Researcher: The target is a plasmid stabilization protein from an Acidobacteriota bacterium: MTRIAVRFHPEAEAEYLEALRWYRERSPMTAVRFEAEFSRSVEKIQQAPERWPRYLGDSRRFLLHQFPFEIVYQSSASLVLVLAVAHGHRRPGYWRGRV

The starting nanobody, numbered sequentially along its chain, is: EVQLVESGGGLVQPGGSLRLSCAASGRTGSINVLAWFRQAPGQEREFVAGIVKIFSPTLYADSVRGRFTNSRDNSKNTLYLQMNSLRAEDTAVYYCAAIIIEDDENGLPLEPTAYWGQGTLVTVSS

The predicted pose of the binder on its target:
């Protein structure tokens, strides 16, 4: 069974690690919850890349339920590219240069 | 549903190395996070290193970064922790944890469930 590949833009990866570090410094258990929900969210995107709401340009976004973050991505037949792991206070579209 | 068995602990001198193993069985395909935690006497259990299922980079606690390496052998359902340049403050019982998160009937994430091993003791002493 072949799954569509998922890759992260380097700046999206950095955003995820920064968020995770922020939670870990304050509550190790909250950081575990963030990791788990993030992993599940990417899994949902991988399983059905076109199911989630369209966003700016050719992107789509997936909103985490328990954390103020969204996953911004683009997809093709062979690839899901995560463009941003964006905190809800960030300016919409700040990641557009990453396309 | 998930069972975890740690091994590889022991007594080692400062500056030495150990490799811990965590063998997972049961619903291993459902695991979202595999992680190492440790607990020193009189301390709270603390995160050491973790791997998220879909996103490969290992995240480390600051106190171990550069000294410990987390890795996974999917063919054996085994998580490894290579511990180098060990220090006295690394003395602890090391636990493997598997974290599973599922959705409710409406597609919203439930609280994660954590499965723990019984631990393996690492003692760093001259």
């Amino acid at each position: 069974m072949t799954r569509i590949a998922v890759r992260f833009h380097p700046e999206a990866e950095a955003e995820y690690l920064e968020a995770l570090r922020w939670y870990r410094e304050r509550s190790p258990m909250t950081a575990v919850r963030f990791e788990a929900e993030f992993s599940r969210s990417v899994e949902k995107i991988q399983q059905a890349p076109e199911r989630w709401p369209r966003y700016l340009g050719d992107s789509r976004r997936f909103l985490l339920h328990q954390f103020p973050f969204e996953i911004v991505y683009q997809s093709s037949a062979s690839l899901v590219l995560v463009l941003a792991v964006a905190h809800g206070h960030r300016r919409p579209g700040y990641w557009r240069g990453r396309v | 549903e998930v069972q975890l068995v740690e091994s590889g602990g022991g007594l080692v001198q400062p500056g030495g190395s150990l490799r811990l193993s965590c063998a997972a069985s049961g619903r291993t395909g459902s695991i979202n996070v595999l992680a190492w935690f440790r607990q020193a006497p009189g301390q709270e259990r603390e995160f050491v290193a973790g791997i998220v299922k879909i996103f490969s980079p290992t995240l480390y606690a600051d106190s171990v970064r550069g000294r410990f390496t987390n890795s996974r052998d999917n063919s054996k359902n085994t998580l490894y922790l290579q511990m180098n340049s060990l220090r006295a403050e690394d003395t602890a019982v090391y636990y493997c944890a598997a974290i599973i998160i599922e959705d409710d009937e409406n597609g919203l994430p439930l609280e994660p469930t954590a499965y723990w091993g019984q631990g393996t003791l690492v003692t760093v002493s001259s």

Modeller: All structures and binding effects discussed here are inferred by computation, not observed in experiments.

Researcher: What happens with Asp103Asn, in the binder's CDR3?

Modeller: It is predicted to weaken binding greatly, so the starting design stays as the reference. Asp103 forms salt bridges with Arg40 and Lys44 on a target helix. Asparagine is similar in size but neutral, and the candidate has no reliable docked position, which suggests that the charge matters.

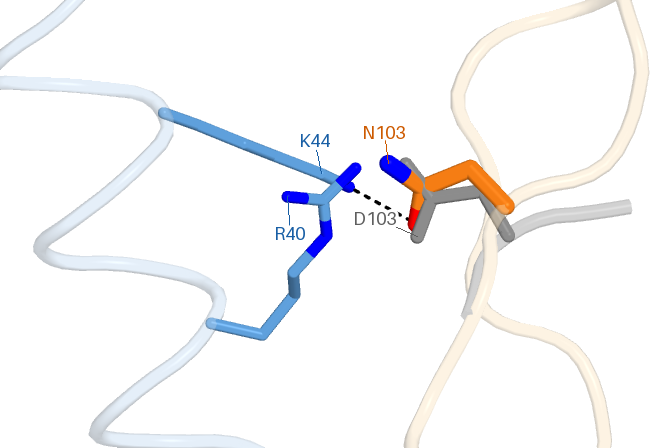
Asp103Asn near target Arg40 and Lys44, with the old side chain gray, the new one orange and target residues blue. Here and below, any dashes link polar atoms that lie close in one sampled model; the text goes by what most predictions agree on, which may be fewer bonds.

Researcher: And Asp103Ile?

Modeller: Computed binding goes down sharply, and again the binder cannot be placed with confidence. A hydrocarbon side chain can form neither salt bridges nor hydrogen bonds, so it would leave target Arg40 and Lys44 without their partner.

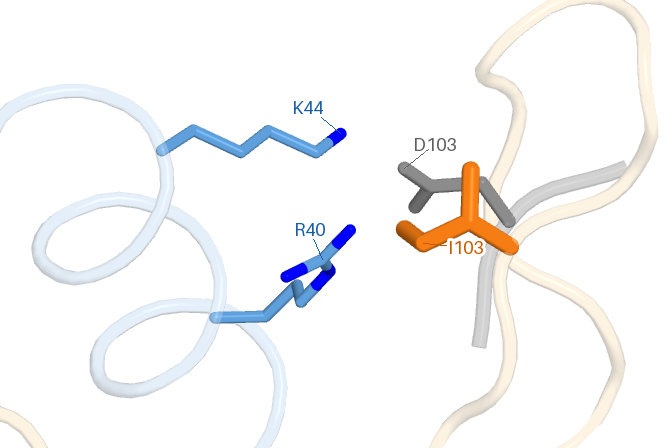
Asp103Ile laid onto the reference's pose, with target Arg40 and Lys44.

Researcher: How does Asn32Asp in CDR1 fare?

Modeller: It is expected to hurt. Asn32 only grazes target Ala36, Ser39, Arg40 and Glu43, and the aspartate candidate's placement is uncertain. Repulsion from Glu43 may outweigh any attraction to Arg40, though no dependable structure supports that guess.

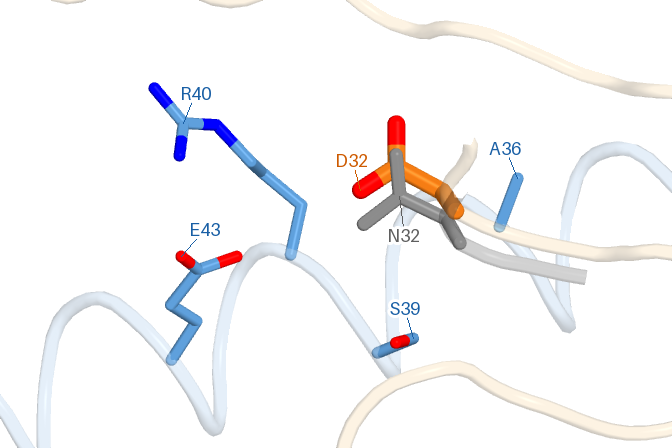
Asn32Asp beside target Ala36, Ser39, Arg40 and Glu43.

Researcher: What about Asn32Gln?

Modeller: That is predicted to strengthen binding greatly, and it becomes the reference. Gln32 rests against target Ala36, Ser39 and Arg40, and hydrogen-bonds to Ser39, Glu43 and the backbone of Arg40. The extra methylene apparently brings a neutral amide within reach of the helix. Elsewhere, binder framework residues Phe37 and Phe47 gain packing on target Val32, and Phe37 also on Met29, while binder Leu59, Pro109 and Pro112 lose some contact.

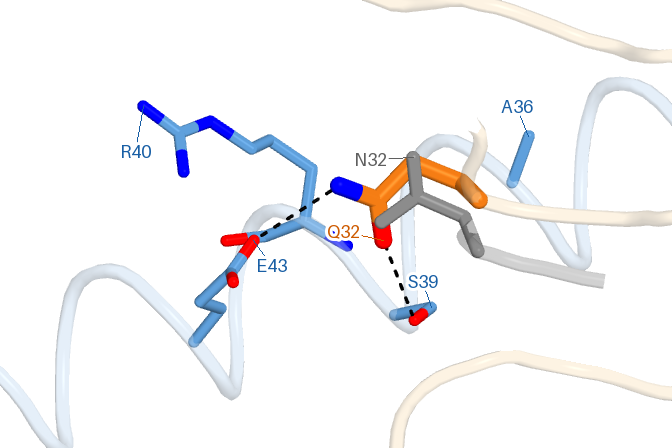
Asn32Gln with target Ala36, Ser39, Arg40 and Glu43.

Researcher: With Gln32 in place, what does Ile101Leu do in CDR3?

Modeller: Computed binding is essentially unchanged, so Ile101 stays. Both isomers lie against target Ala36, Glu37 and Arg40. The new framework contacts disappear and a few others form, including binder Leu59 with target Arg24, to no clear net effect.

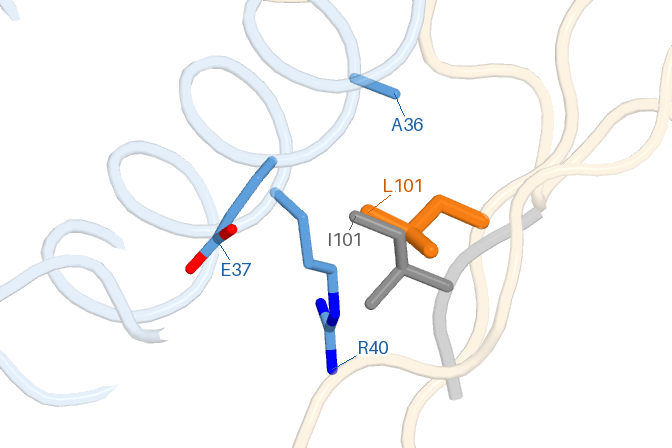
Ile101Leu against target Ala36, Glu37 and Arg40.

Researcher: How does Asp103Ser compare?

Modeller: It is far inferior by the score. Serine hydrogen-bonds to target Arg40, but the salt bridges to Arg40 and Lys44 are gone. A neutral hydroxyl seems a poor substitute for a carboxylate facing this positive patch.

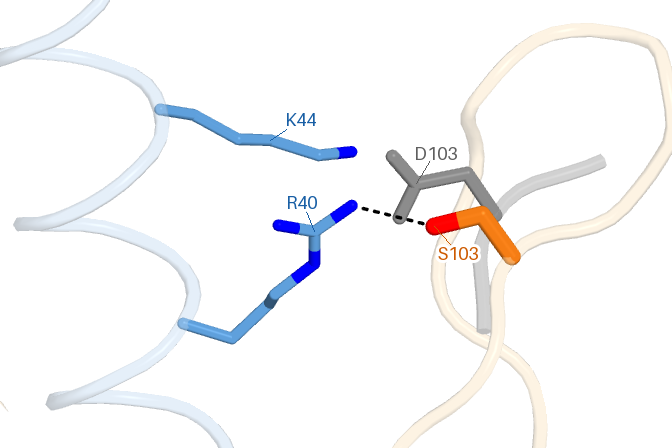
Asp103Ser near target Arg40 and Lys44.

Researcher: And Asp103Glu?

Modeller: It is expected to leave affinity about the same, and the reference keeps Asp103. Glutamate preserves the salt bridges with target Arg40 and Lys44, whose flexible side chains can probably accommodate its length. Set against asparagine, isoleucine and serine, this points to negative charge as the requirement.

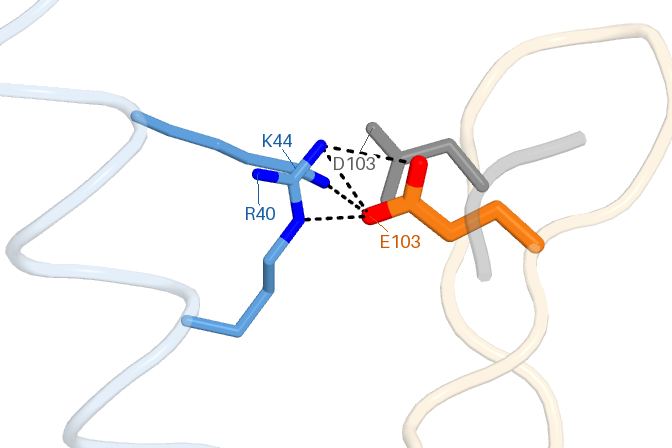
Asp103Glu facing target Arg40 and Lys44.

Researcher: In CDR2, what is the effect of Phe55Asp?

Modeller: It is expected to reduce affinity, so Phe55 remains. In the reference its ring sits against target Phe8 and Phe38, whereas aspartate makes no consistent contact. A small, charged group favors water over such an aromatic surface, which likely explains the loss. CDR3 picks up contacts with target Lys44, Arg51 and Trp52, but they do not compensate.

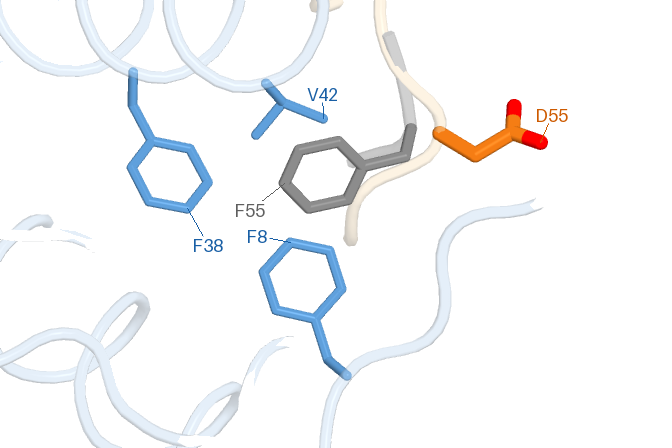
Phe55Asp near target Phe8, Phe38 and Val42.

Researcher: What does Ile101Val give?

Modeller: Computed binding goes up, and Val101 joins Gln32 in the reference. Valine keeps the packing on target Ala36 and Arg40 but no longer touches Glu37. Further along CDR3, Asp103 now packs against target Lys44, Leu108 against Trp52 and Pro109 against Arg40. The smaller side chain may let the loop settle more snugly, which would fit the lack of benefit from leucine, as large as isoleucine.

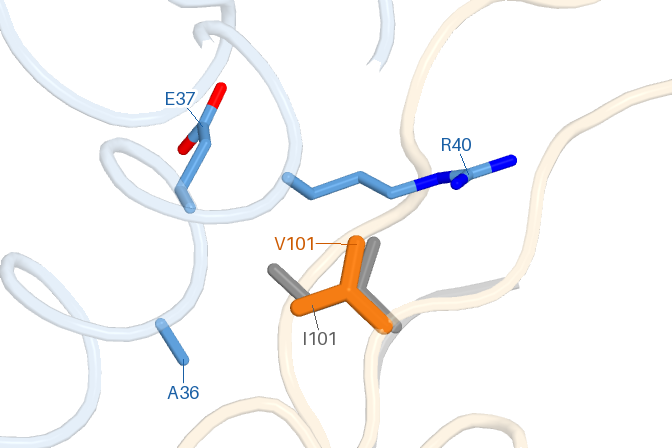
Ile101Val with target Ala36, Glu37 and Arg40.

Researcher: What about Leu59Ala in CDR2?

Modeller: It is expected to make little difference and is not carried forward. Leu59 leans on target Leu20, while alanine merely brushes Arg24. That hydrophobic contact seems to contribute little.

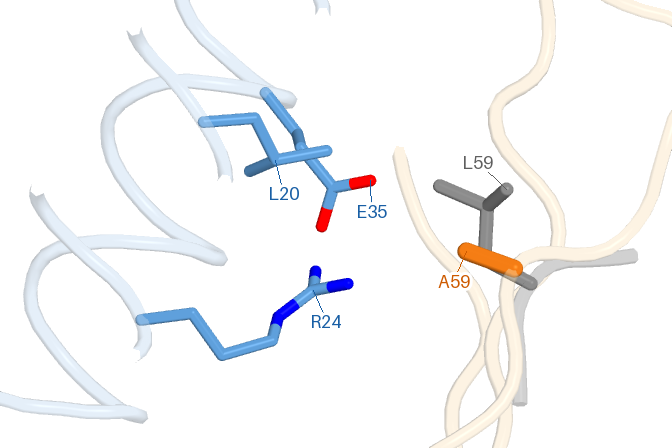
Leu59Ala near target Leu20, Arg24 and Glu35.

Researcher: How does Lys53Ser do, in the same loop?

Modeller: It is predicted to weaken binding, so the lysine stays. Lys53 lies along target Glu43 and forms a salt bridge with it. The short, neutral serine hydrogen-bonds to target Ser39 instead, which apparently cannot replace both the packing and the charge pair.

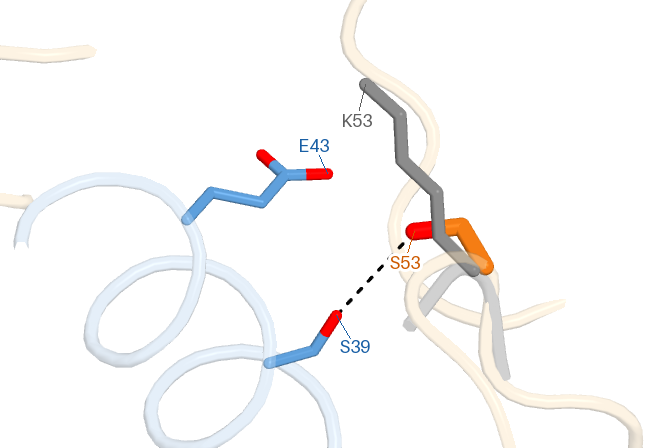
Lys53Ser beside target Ser39 and Glu43.

Researcher: And Leu108Glu in CDR3?

Modeller: The candidate is level with the reference by the score, and Leu108 is retained. Leucine packs against Trp52 in a target loop. Glutamate instead touches and hydrogen-bonds to target His65, while binder Pro109 loses contact with target Arg40. The polar gain may roughly offset the lost packing.

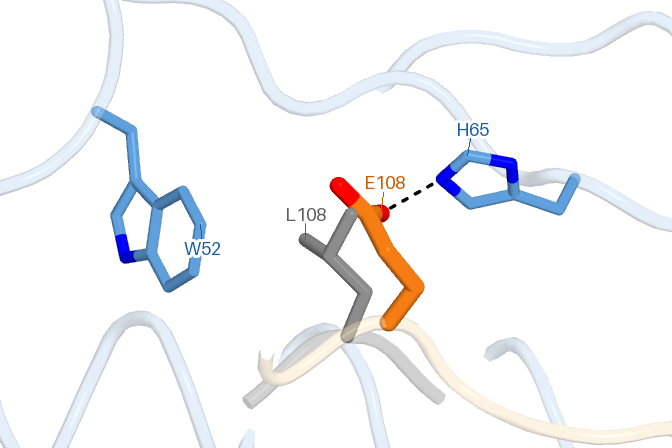
Leu108Glu near target Trp52 and His65.

Researcher: What does Pro57Tyr do in CDR2?

Modeller: It is expected to enhance affinity, and the reference now carries Gln32, Tyr57 and Val101. Pro57 has no persistent contact with the target, whereas tyrosine reaches a helix and hydrogen-bonds to target Glu13. That added partner plausibly explains the gain, although removing proline could also relax the loop. Binder Phe47 loses its contact with target Val32.

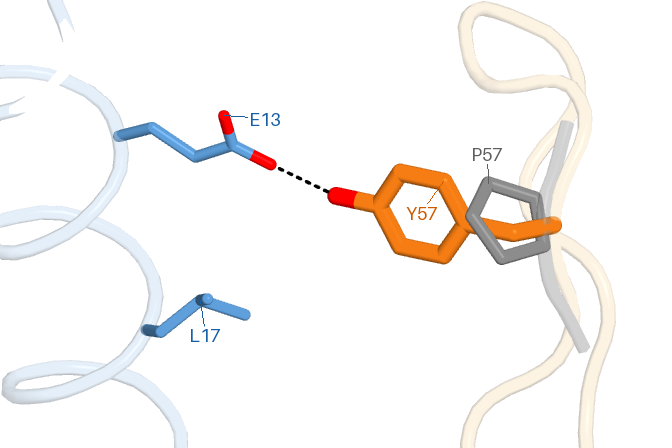
Pro57Tyr with target Glu13 and Leu17.

Researcher: How about Leu108Lys?

Modeller: Computed binding holds roughly steady, so leucine stays. In this reference, Leu108 touches target Trp52 and His65, and lysine keeps only His65. Binder Pro109 trades target Arg40 and Phe62 for His65, and binder Asp103 loses some packing on target Lys44. Since either charge is tolerated at 108, the position is probably peripheral and partly exposed to water.

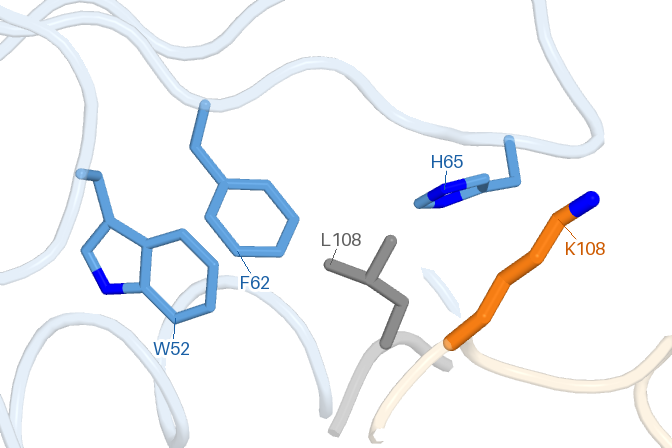
Leu108Lys near target Trp52, Phe62 and His65.

Researcher: What happens with Tyr57Arg?

Modeller: It is expected neither to help nor to hurt, and Tyr57 remains. Arginine replaces the hydrogen bond to target Glu13 with a salt bridge. Charged groups pay a price for shedding water, which may be why the ion pair offers no clear advantage.

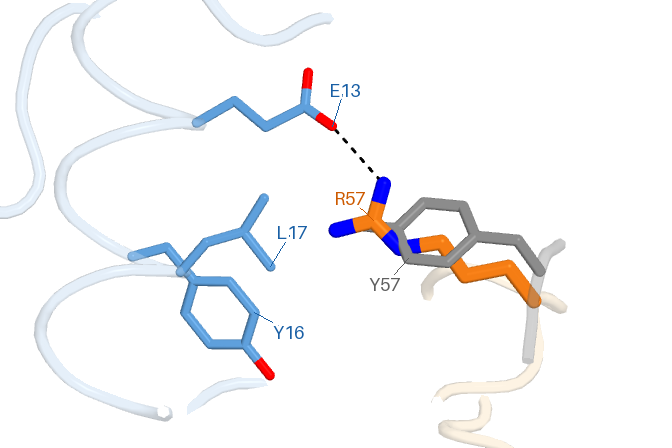
Tyr57Arg beside target Glu13, Tyr16 and Leu17.

Researcher: And Lys53Arg?

Modeller: Predicted affinity is about the same, so the mutation is not adopted. Arginine keeps both the packing and the salt bridge with target Glu43, and binder Asn106 gains a backbone hydrogen bond with target Arg51. Taken with the serine result, this suggests that position 53 prefers a long, positive side chain.

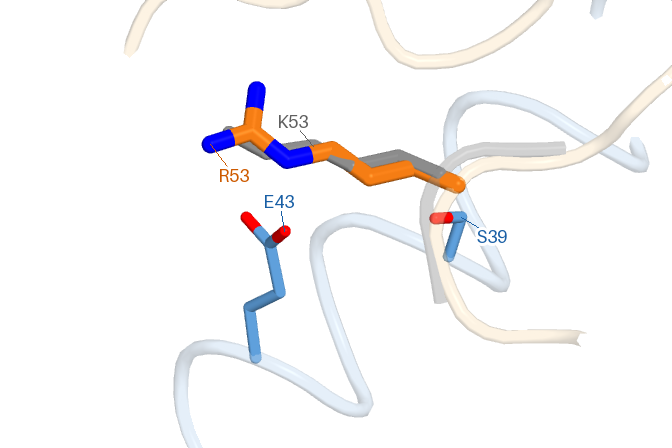
Lys53Arg with target Ser39 and Glu43.

Researcher: What does Tyr57Lys do?

Modeller: It is comparable to the reference by the score, so tyrosine stays. Like arginine, lysine exchanges the hydrogen bond to target Glu13 for a salt bridge. The common feature seems to be a long side chain that can donate a hydrogen bond to that carboxylate, with no need for an aromatic ring.

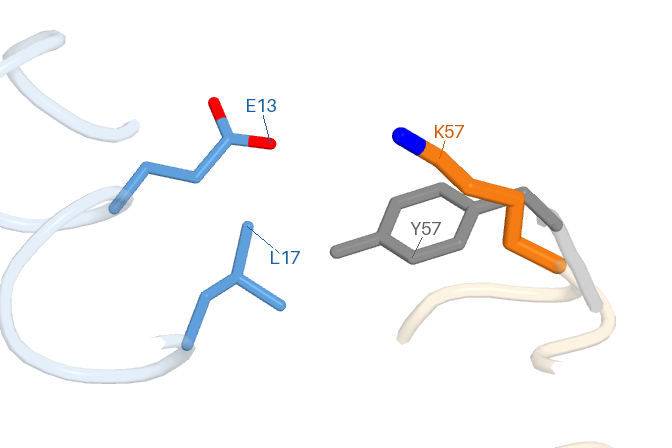
Tyr57Lys near target Glu13 and Leu17.

Researcher: Which design comes out best overall?

Modeller: The one carrying Asn32Gln/Pro57Tyr/Ile101Val. It is predicted to bind far more strongly than the starting nanobody, and its interface is modelled with confidence. Its sequence is: EVQLVESGGGLVQPGGSLRLSCAASGRTGSIQVLAWFRQAPGQEREFVAGIVKIFSYTLYADSVRGRFTNSRDNSKNTLYLQMNSLRAEDTAVYYCAAIIVEDDENGLPLEPTAYWGQGTLVTVSS

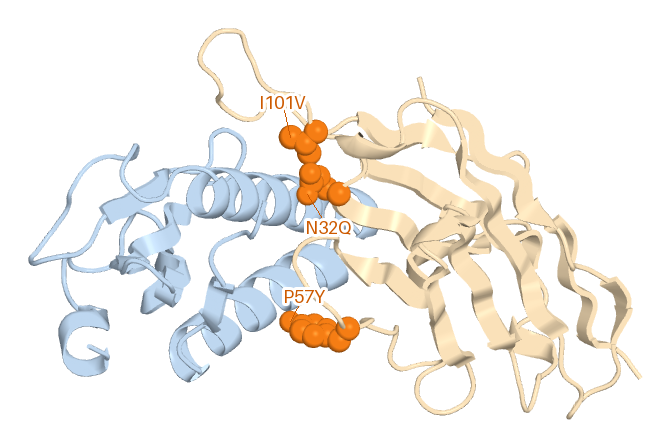
The whole final complex, with the target pale blue, the binder pale orange and the side chains that differ from the start as orange spheres.

Researcher: What does this target want from a binder?

Modeller: The predictions favor close chemical matching along the target helix that carries Ala36, Ser39, Arg40, Glu43 and Lys44. Binder position 103 needs an acid, aspartate or glutamate, facing Arg40 and Lys44. Position 53 does best with lysine or arginine opposite Glu43. At 32, glutamine offers the reach to hydrogen-bond with Ser39, Glu43 and the Arg40 backbone. At 101, compact valine suits the surface of Ala36 and Arg40 better than isoleucine or leucine.

Beside that helix, the predictions favor keeping binder Phe55 against the target's aromatic Phe8, Tyr16 and Phe38, and placing tyrosine, arginine or lysine at 57 to meet target Glu13. Binder positions 59 and 108 look more forgiving. Other modelled contacts, such as those of binder Ile54, Ile99 and the framework phenylalanines, are not tested by mutation, so their importance is unknown.

The changes to avoid, on these predictions, are a neutral residue at 103 above all, then aspartate at 32 or 55, and shortening Lys53 to serine.